User: The target is a winged helix-turn-helix transcriptional regulator from Cyanophyceae.

Target sequence: MPKSSSRVRFPASYLGQLTQLLQLLSDETRLSLVLWLAQGESSVSELCAELKLPQSTVSHHLGLLRLAGLVQSRRQGRQVYYHINQVLWRRMASSFFDHLPEGEVRRLTLDRFVIQELP

Starting nanobody: EVQLVESGGGLVQPGGSLRLSCTTSTSISIFTDLGWYRQAPGKQRELVASIAALGFTGYADSMKGRFTISRDNARNTVFLEMNNLTTEDTAVYYCNAKRDTAARGITDYWGQGTQVTVSS

The two are predicted to dock like this:
């Protein structure tokens, strides 16, 4: 078993980046959009129907998410589809776990809640 | 209309360092992703490093630990710090910017490239 080290410190720059991401997601509409899109790609009209919100409202929040790179748009004919930007989320997750001690499974536990690196 | 201009390339000895710069003609904040790619003769263009709008970075495995990407929004510039260079790093390095609009989806913009040559 490797020698245990002191607690890790996340770099201030990483914490700032993560904080900005969390602040963006602190809006219920934007969080709902991300959680729905995490389950699959959707058109703007489908998102409006699911969230029961006007297109202008949904498009506004999608624009904020798109500009930050949390989602990406794709045109298909007359429709615009949105999906999670997996590359950005992977980069954020990799940086997070890279700061945790080396081991078989890197994880952070909050009582019964676990954030764990996937293979 | 969107123009990317690279600078900072040149000839350097193995083990040396270089800093590349890429200045955009527009505000850098309109881009969802900025990055550096490279292409050696006879090879395909490959990702070197990228930085997202929120600042999360990504690196190709062979560059991790040697190269650092960063951005300066006030100067509309993205940088690539390259350390411990080897002859295998010899290539033309290209700046890339991605813009995502609902009307067009993702559009890639490319600079003209700057030559990096690592040779004794």

Every structure and binding effect here comes from computation, not experiment. How does the nanobody mutant I51→N + G58→I fare?

Expert: It underperforms the starting design, our parent, by a wide margin in silico. Both CDR2 residues originally only graze target R91, and the mutant has no reliable predicted placement. Such light contacts do not explain the loss.

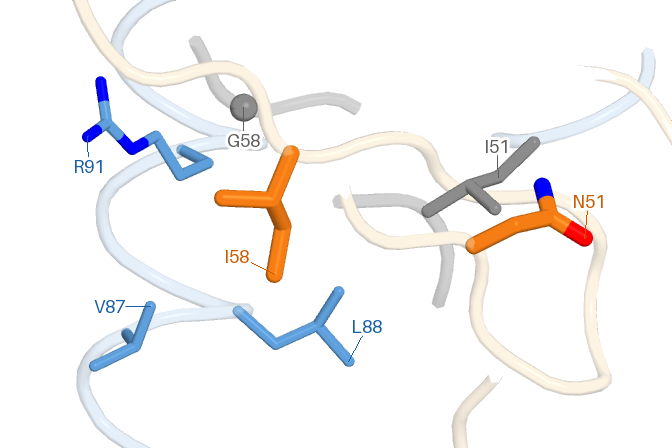
Binder edits I51→N + G58→I are shown near target V87, L88 and R91, with old side chains gray, new ones orange and target residues blue. Each close-up shows one of several predicted models, with close polar atoms joined by dashes; the text goes by what most predictions agree on, which may be fewer bonds.

User: What about T32→W + G55→T?

Expert: This mutant falls far below the parent in silico. In the parent, CDR1's T32 rests against target L67, and CDR2's G55 hydrogen-bonds through its backbone to target Q17. Added bulk might disturb either contact, but no dependable complex emerges to show which.

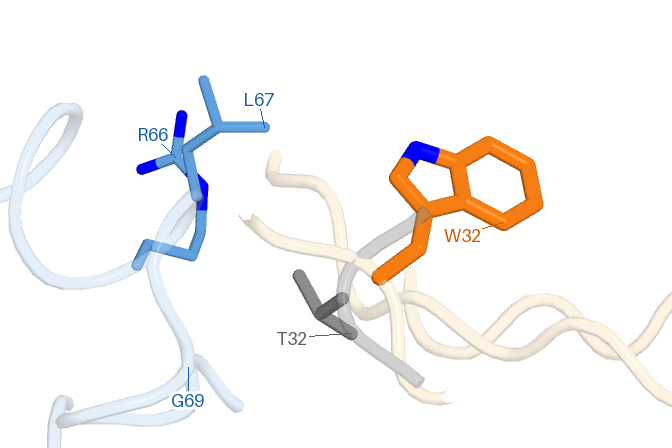
T32→W is overlaid on the parent's pose beside target R66, L67 and G69.

User: And D33→F + R104→G?

Expert: It underperforms heavily, with no settled binding mode predicted. Binder D33 forms a salt bridge with target R91, which phenylalanine cannot do. Since R104 in CDR3 has no stable target contact, the missing acid is the likelier cause.

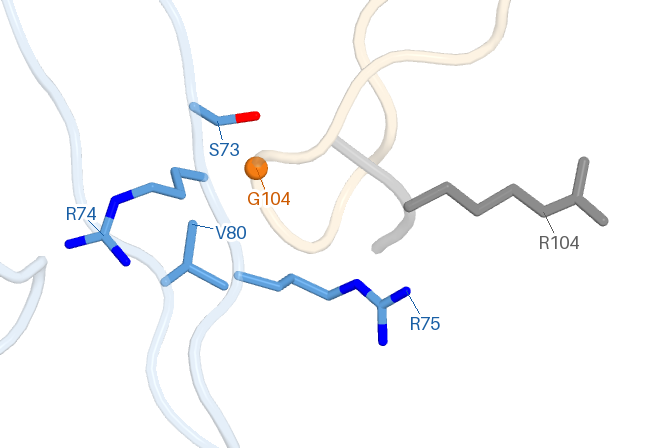
R104→G is placed on the parent's pose near target S73, R75 and V80.

User: What does S50→L + R104→I do?

Expert: The parent far outperforms it in silico. Binder S50 hydrogen-bonds to target R91, and leucine has no hydroxyl to accept that bond. This plausibly matters, although the mutant's placement is uncertain and binder R104 changes too.

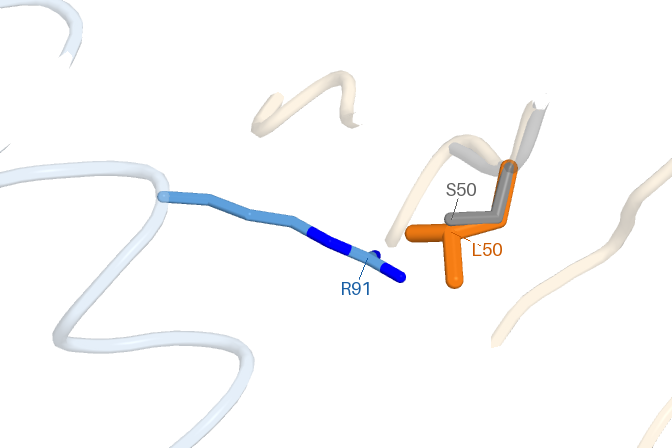
S50→L is superimposed on the parent's pose next to target R91.

User: How about S29→Q + G55→P?

Expert: It underperforms by a large margin and cannot be placed with confidence. The parent's S29 only brushes target L67, while its G55 backbone bonds to target Q17. Proline restricts the backbone and removes its amide hydrogen, which could spoil that bond.

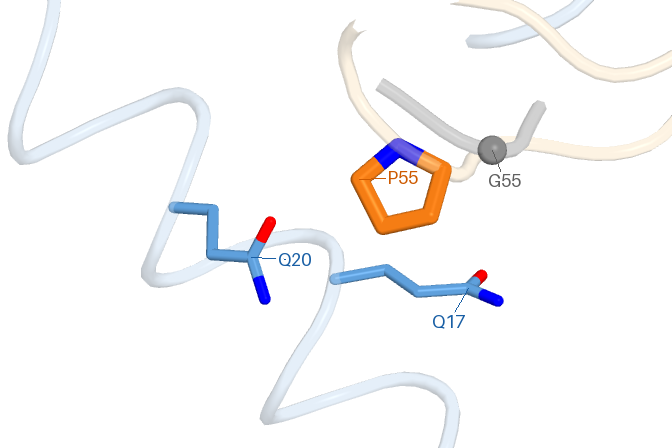
G55→P appears with target Q17 and Q20.

User: What happens with S50→T + F56→D?

Expert: Predicted performance drops steeply, leaving no trustworthy pose. Binder F56 nestles among target Y14, Q17, L21 and M92, a largely hydrophobic helical patch where burying aspartate should be costly. Threonine keeps a hydroxyl for target R91, though its extra methyl could also interfere.

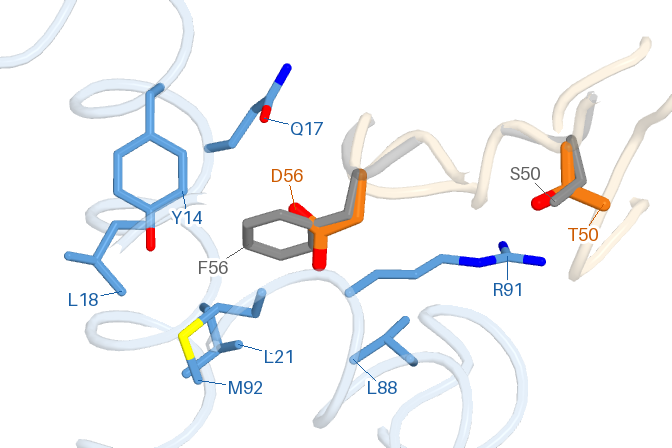
S50→T + F56→D is laid over the parent's pose among target Y14, Q17, L21, R91 and M92.

User: And D33→E + G55→I?

Expert: In silico, this pair greatly underperforms. Glutamate keeps the charge, but its extra length may misalign the salt bridge to target R91, while branched isoleucine may strain the backbone that meets target Q17. Without a credible pose, both remain guesses.

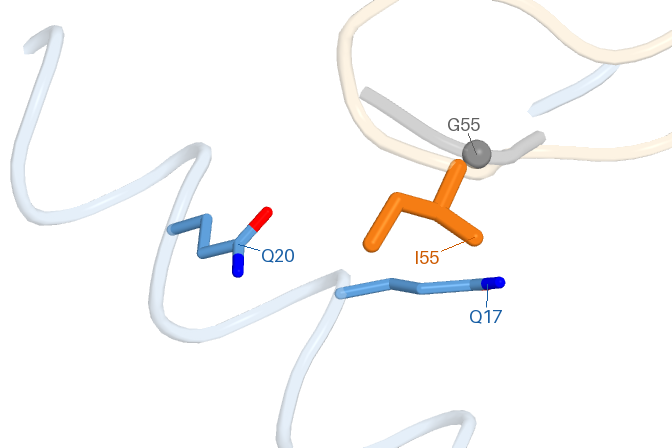
G55→I is drawn beside target Q17 and Q20.

User: How does F56→K + R104→N compare?

Expert: It trails the parent badly, and its modelled position is unreliable. Lysine replaces the aromatic ring against target Y14, L21 and M92 with a charged chain. Together with the aspartate mutant, this suggests the patch dislikes either charge, though neither edit occurs alone.

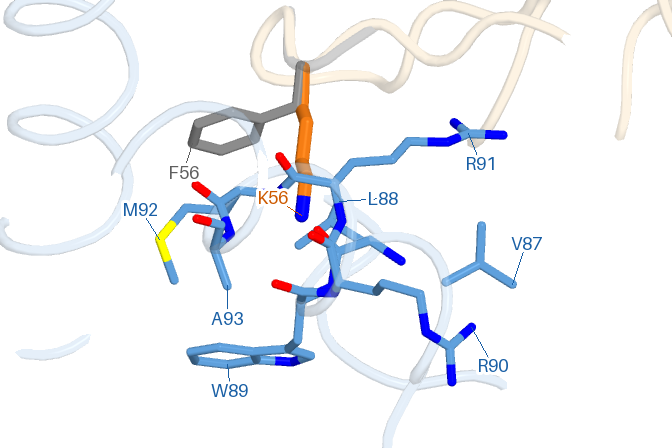
F56→K is set on the parent's pose near target L88, R91 and M92.

User: What about T32→S + D100→F?

Expert: It underperforms severely, with no convincing complex predicted. D100 in CDR3 packs against target R66, forms a salt bridge and a backbone hydrogen bond with it, and hydrogen-bonds to the backbone and side chain of target S73. Losing that carboxylate probably costs more than trimming binder T32 beside target L67.

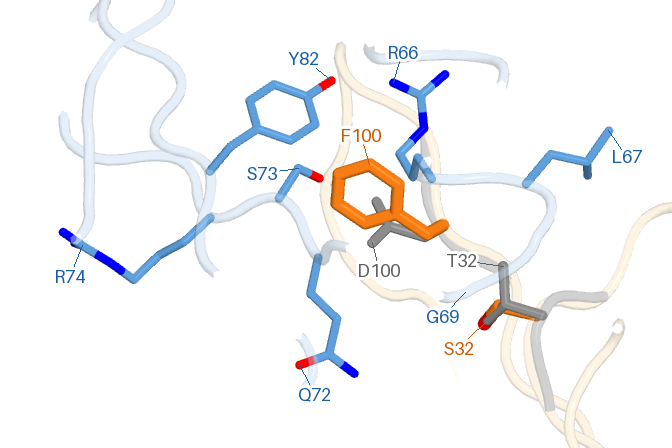
T32→S + D100→F is mapped onto the parent's pose with target R66, L67, Q72 and S73.

User: What comes of F56→W + A102→P?

Expert: It outperforms the parent in silico and becomes the new parent. Binder W56 keeps phenylalanine's contacts and adds target L18, L88 and S95, so the larger ring seems to fill the patch better. In CDR3, P102 packs against target R66 and V80, which alanine only skims, and may stiffen the loop. Elsewhere, binder A52 gains target L88, while binder L54 loses target L21. Either edit or both could supply the gain.

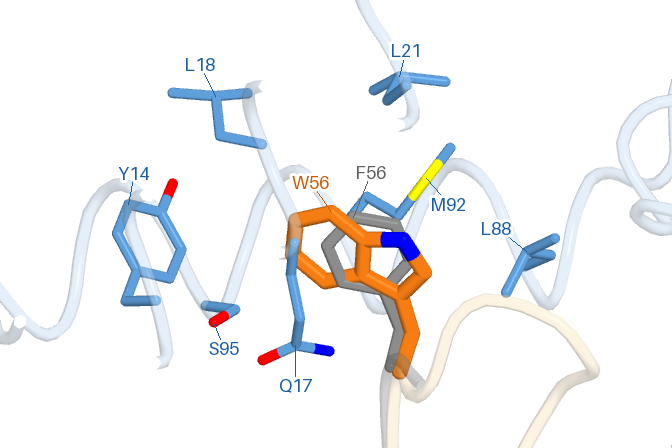
F56→W is shown among target Y14, Q17, L18, L21, L88, M92 and S95.

User: From that parent, how does I30→L + G58→R do?

Expert: It underperforms sharply in silico. Binder position 30 grazes target L67 as before. R58 now presses against target R91, bringing two positive charges together, and binder W56 loses contact with target L21. Repulsion is a plausible cause.

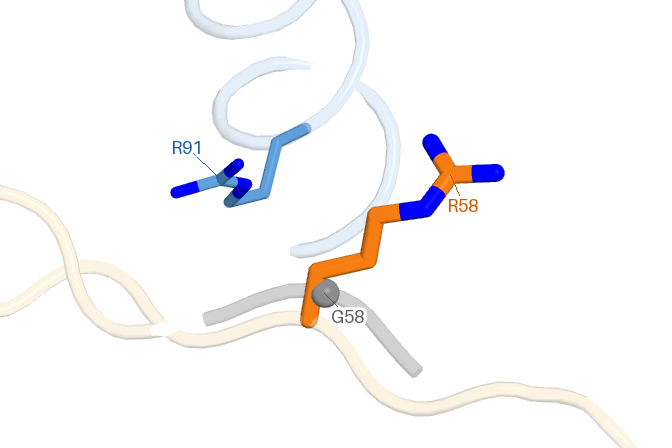
G58→R is drawn next to target R91.

User: And S50→D + G58→Y?

Expert: The two perform about equally in silico, so the parent stays. Binder D50 turns the hydrogen bond with target R91 into a salt bridge, and Y58 lies against the same arginine, suggesting there is room for bulk here. Binder T32 and L54 gain target G69 and L21, respectively, while binder A52 and W56 lose target L88 and L21. The gains and losses may cancel.

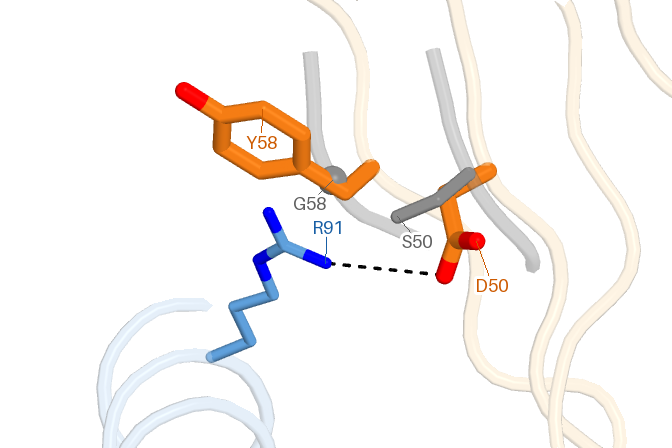
S50→D + G58→Y appears with target R91.

User: What does I30→D + P102→R give?

Expert: The mutant strongly underperforms in silico. Binder D30 loses isoleucine's faint touch on target L67, and R102 keeps target V80 but loses R66, although binder L54 regains target L21. Giving up proline's rigidity or adding positive charge near target R66 could hurt, but aspartate may share the blame.

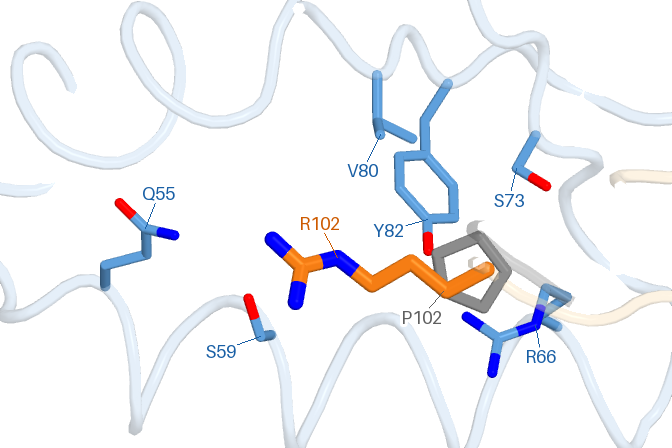
P102→R is shown with target R66, S73, V80 and Y82.

User: How about T32→S + A53→Y?

Expert: This one outperforms the parent in silico, and both edits carry forward. Binder S32 still rests on target L67, while Y53 in CDR2 covers target L67 as well as A68, alanine's original partner. The wider aromatic packing is a likely contributor, though it is not isolated. Serine's acceptance here also points to D100→F as the problem in the earlier pairing.

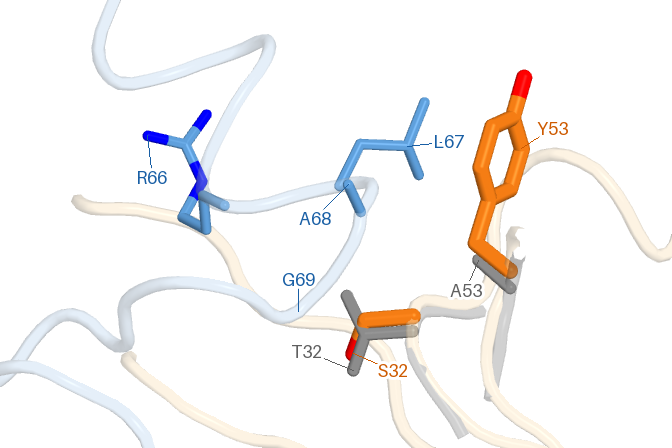
T32→S + A53→Y is drawn beside target R66, L67, A68 and G69.

User: What happens with G55→E + I106→V?

Expert: It outperforms in silico and takes over as parent. Binder E55 retains the backbone bond to target Q17, and V106 in CDR3 still packs against target Q72. Binder W56 gains a backbone hydrogen bond to target R91, while binder A52 loses its packing on target L88. The edited residues' own contacts do not explain the gain. Position 55 evidently need not be glycine, so the earlier losses may reflect the backbone constraints of threonine, isoleucine and proline, or their partner edits.

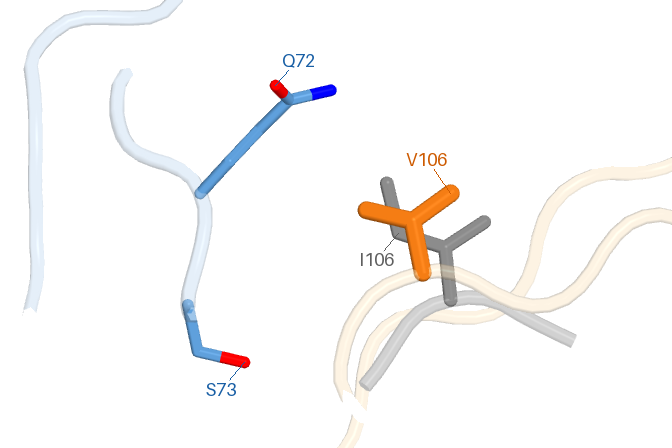
I106→V appears near target Q72 and S73.

User: And A52→T + D100→M?

Expert: It underperforms by a long way in silico, and the parent is kept. Methionine cannot reproduce the side-chain hydrogen bonds from binder D100 to target S73. Binder A52 lightly touches target A68, L88 and R91, where threonine might crowd. No reliable pose is available to check either idea.

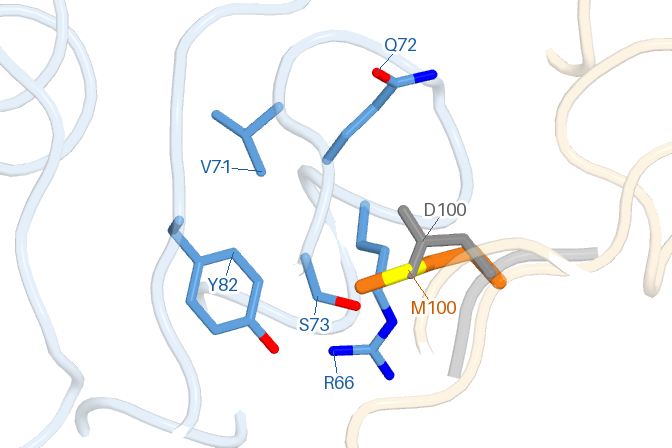
D100→M is overlaid on the parent's pose with target R66, Q72, S73 and Y82.

User: Which design is best overall?

Expert: The one carrying T32→S + A53→Y + G55→E + F56→W + A102→P + I106→V. It far outperforms the starting nanobody in silico, and its interface is predicted with confidence.

Final sequence: EVQLVESGGGLVQPGGSLRLSCTTSTSISIFSDLGWYRQAPGKQRELVASIAYLEWTGYADSMKGRFTISRDNARNTVFLEMNNLTTEDTAVYYCNAKRDTPARGVTDYWGQGTQVTVSS

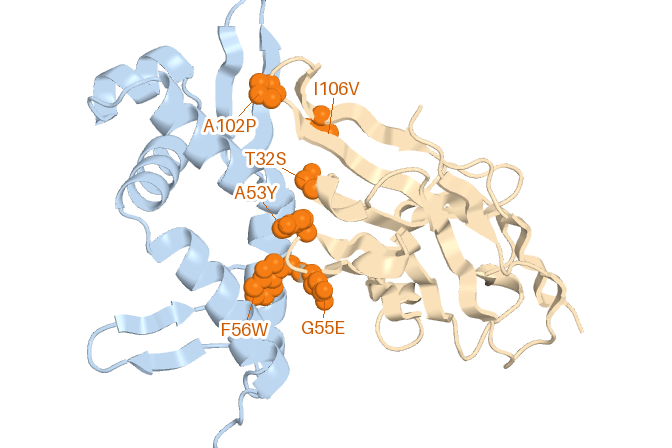
The final complex shows the target in pale blue and the binder in pale orange, with side chains that differ from the start as orange spheres.

User: What does this target want from a binder?

Expert: The predictions favor aromatic CDR2 side chains against the target's helices: tryptophan at binder position 56 for the patch around target Y14, L18, L21, L88 and M92, and tyrosine at 53 over target L67 and A68. The backbone of binder L54 and E55 bonds to target Q17.

They also favor short polar partners for target R91, namely binder D33 and S50, with framework K64 pairing with target D98. In CDR3, D100 and the T101 backbone hydrogen-bond to target S73, D100 and P102 hold target R66, and V106 supplies compact packing on target Q72.

The modelled results argue against charge at binder position 56, hydrophobic replacements at 33, 50 or 100, arginine at 58 or 102, and proline or beta-branched residues at 55. Because every mutant pairs two edits, these single-position preferences remain inferences.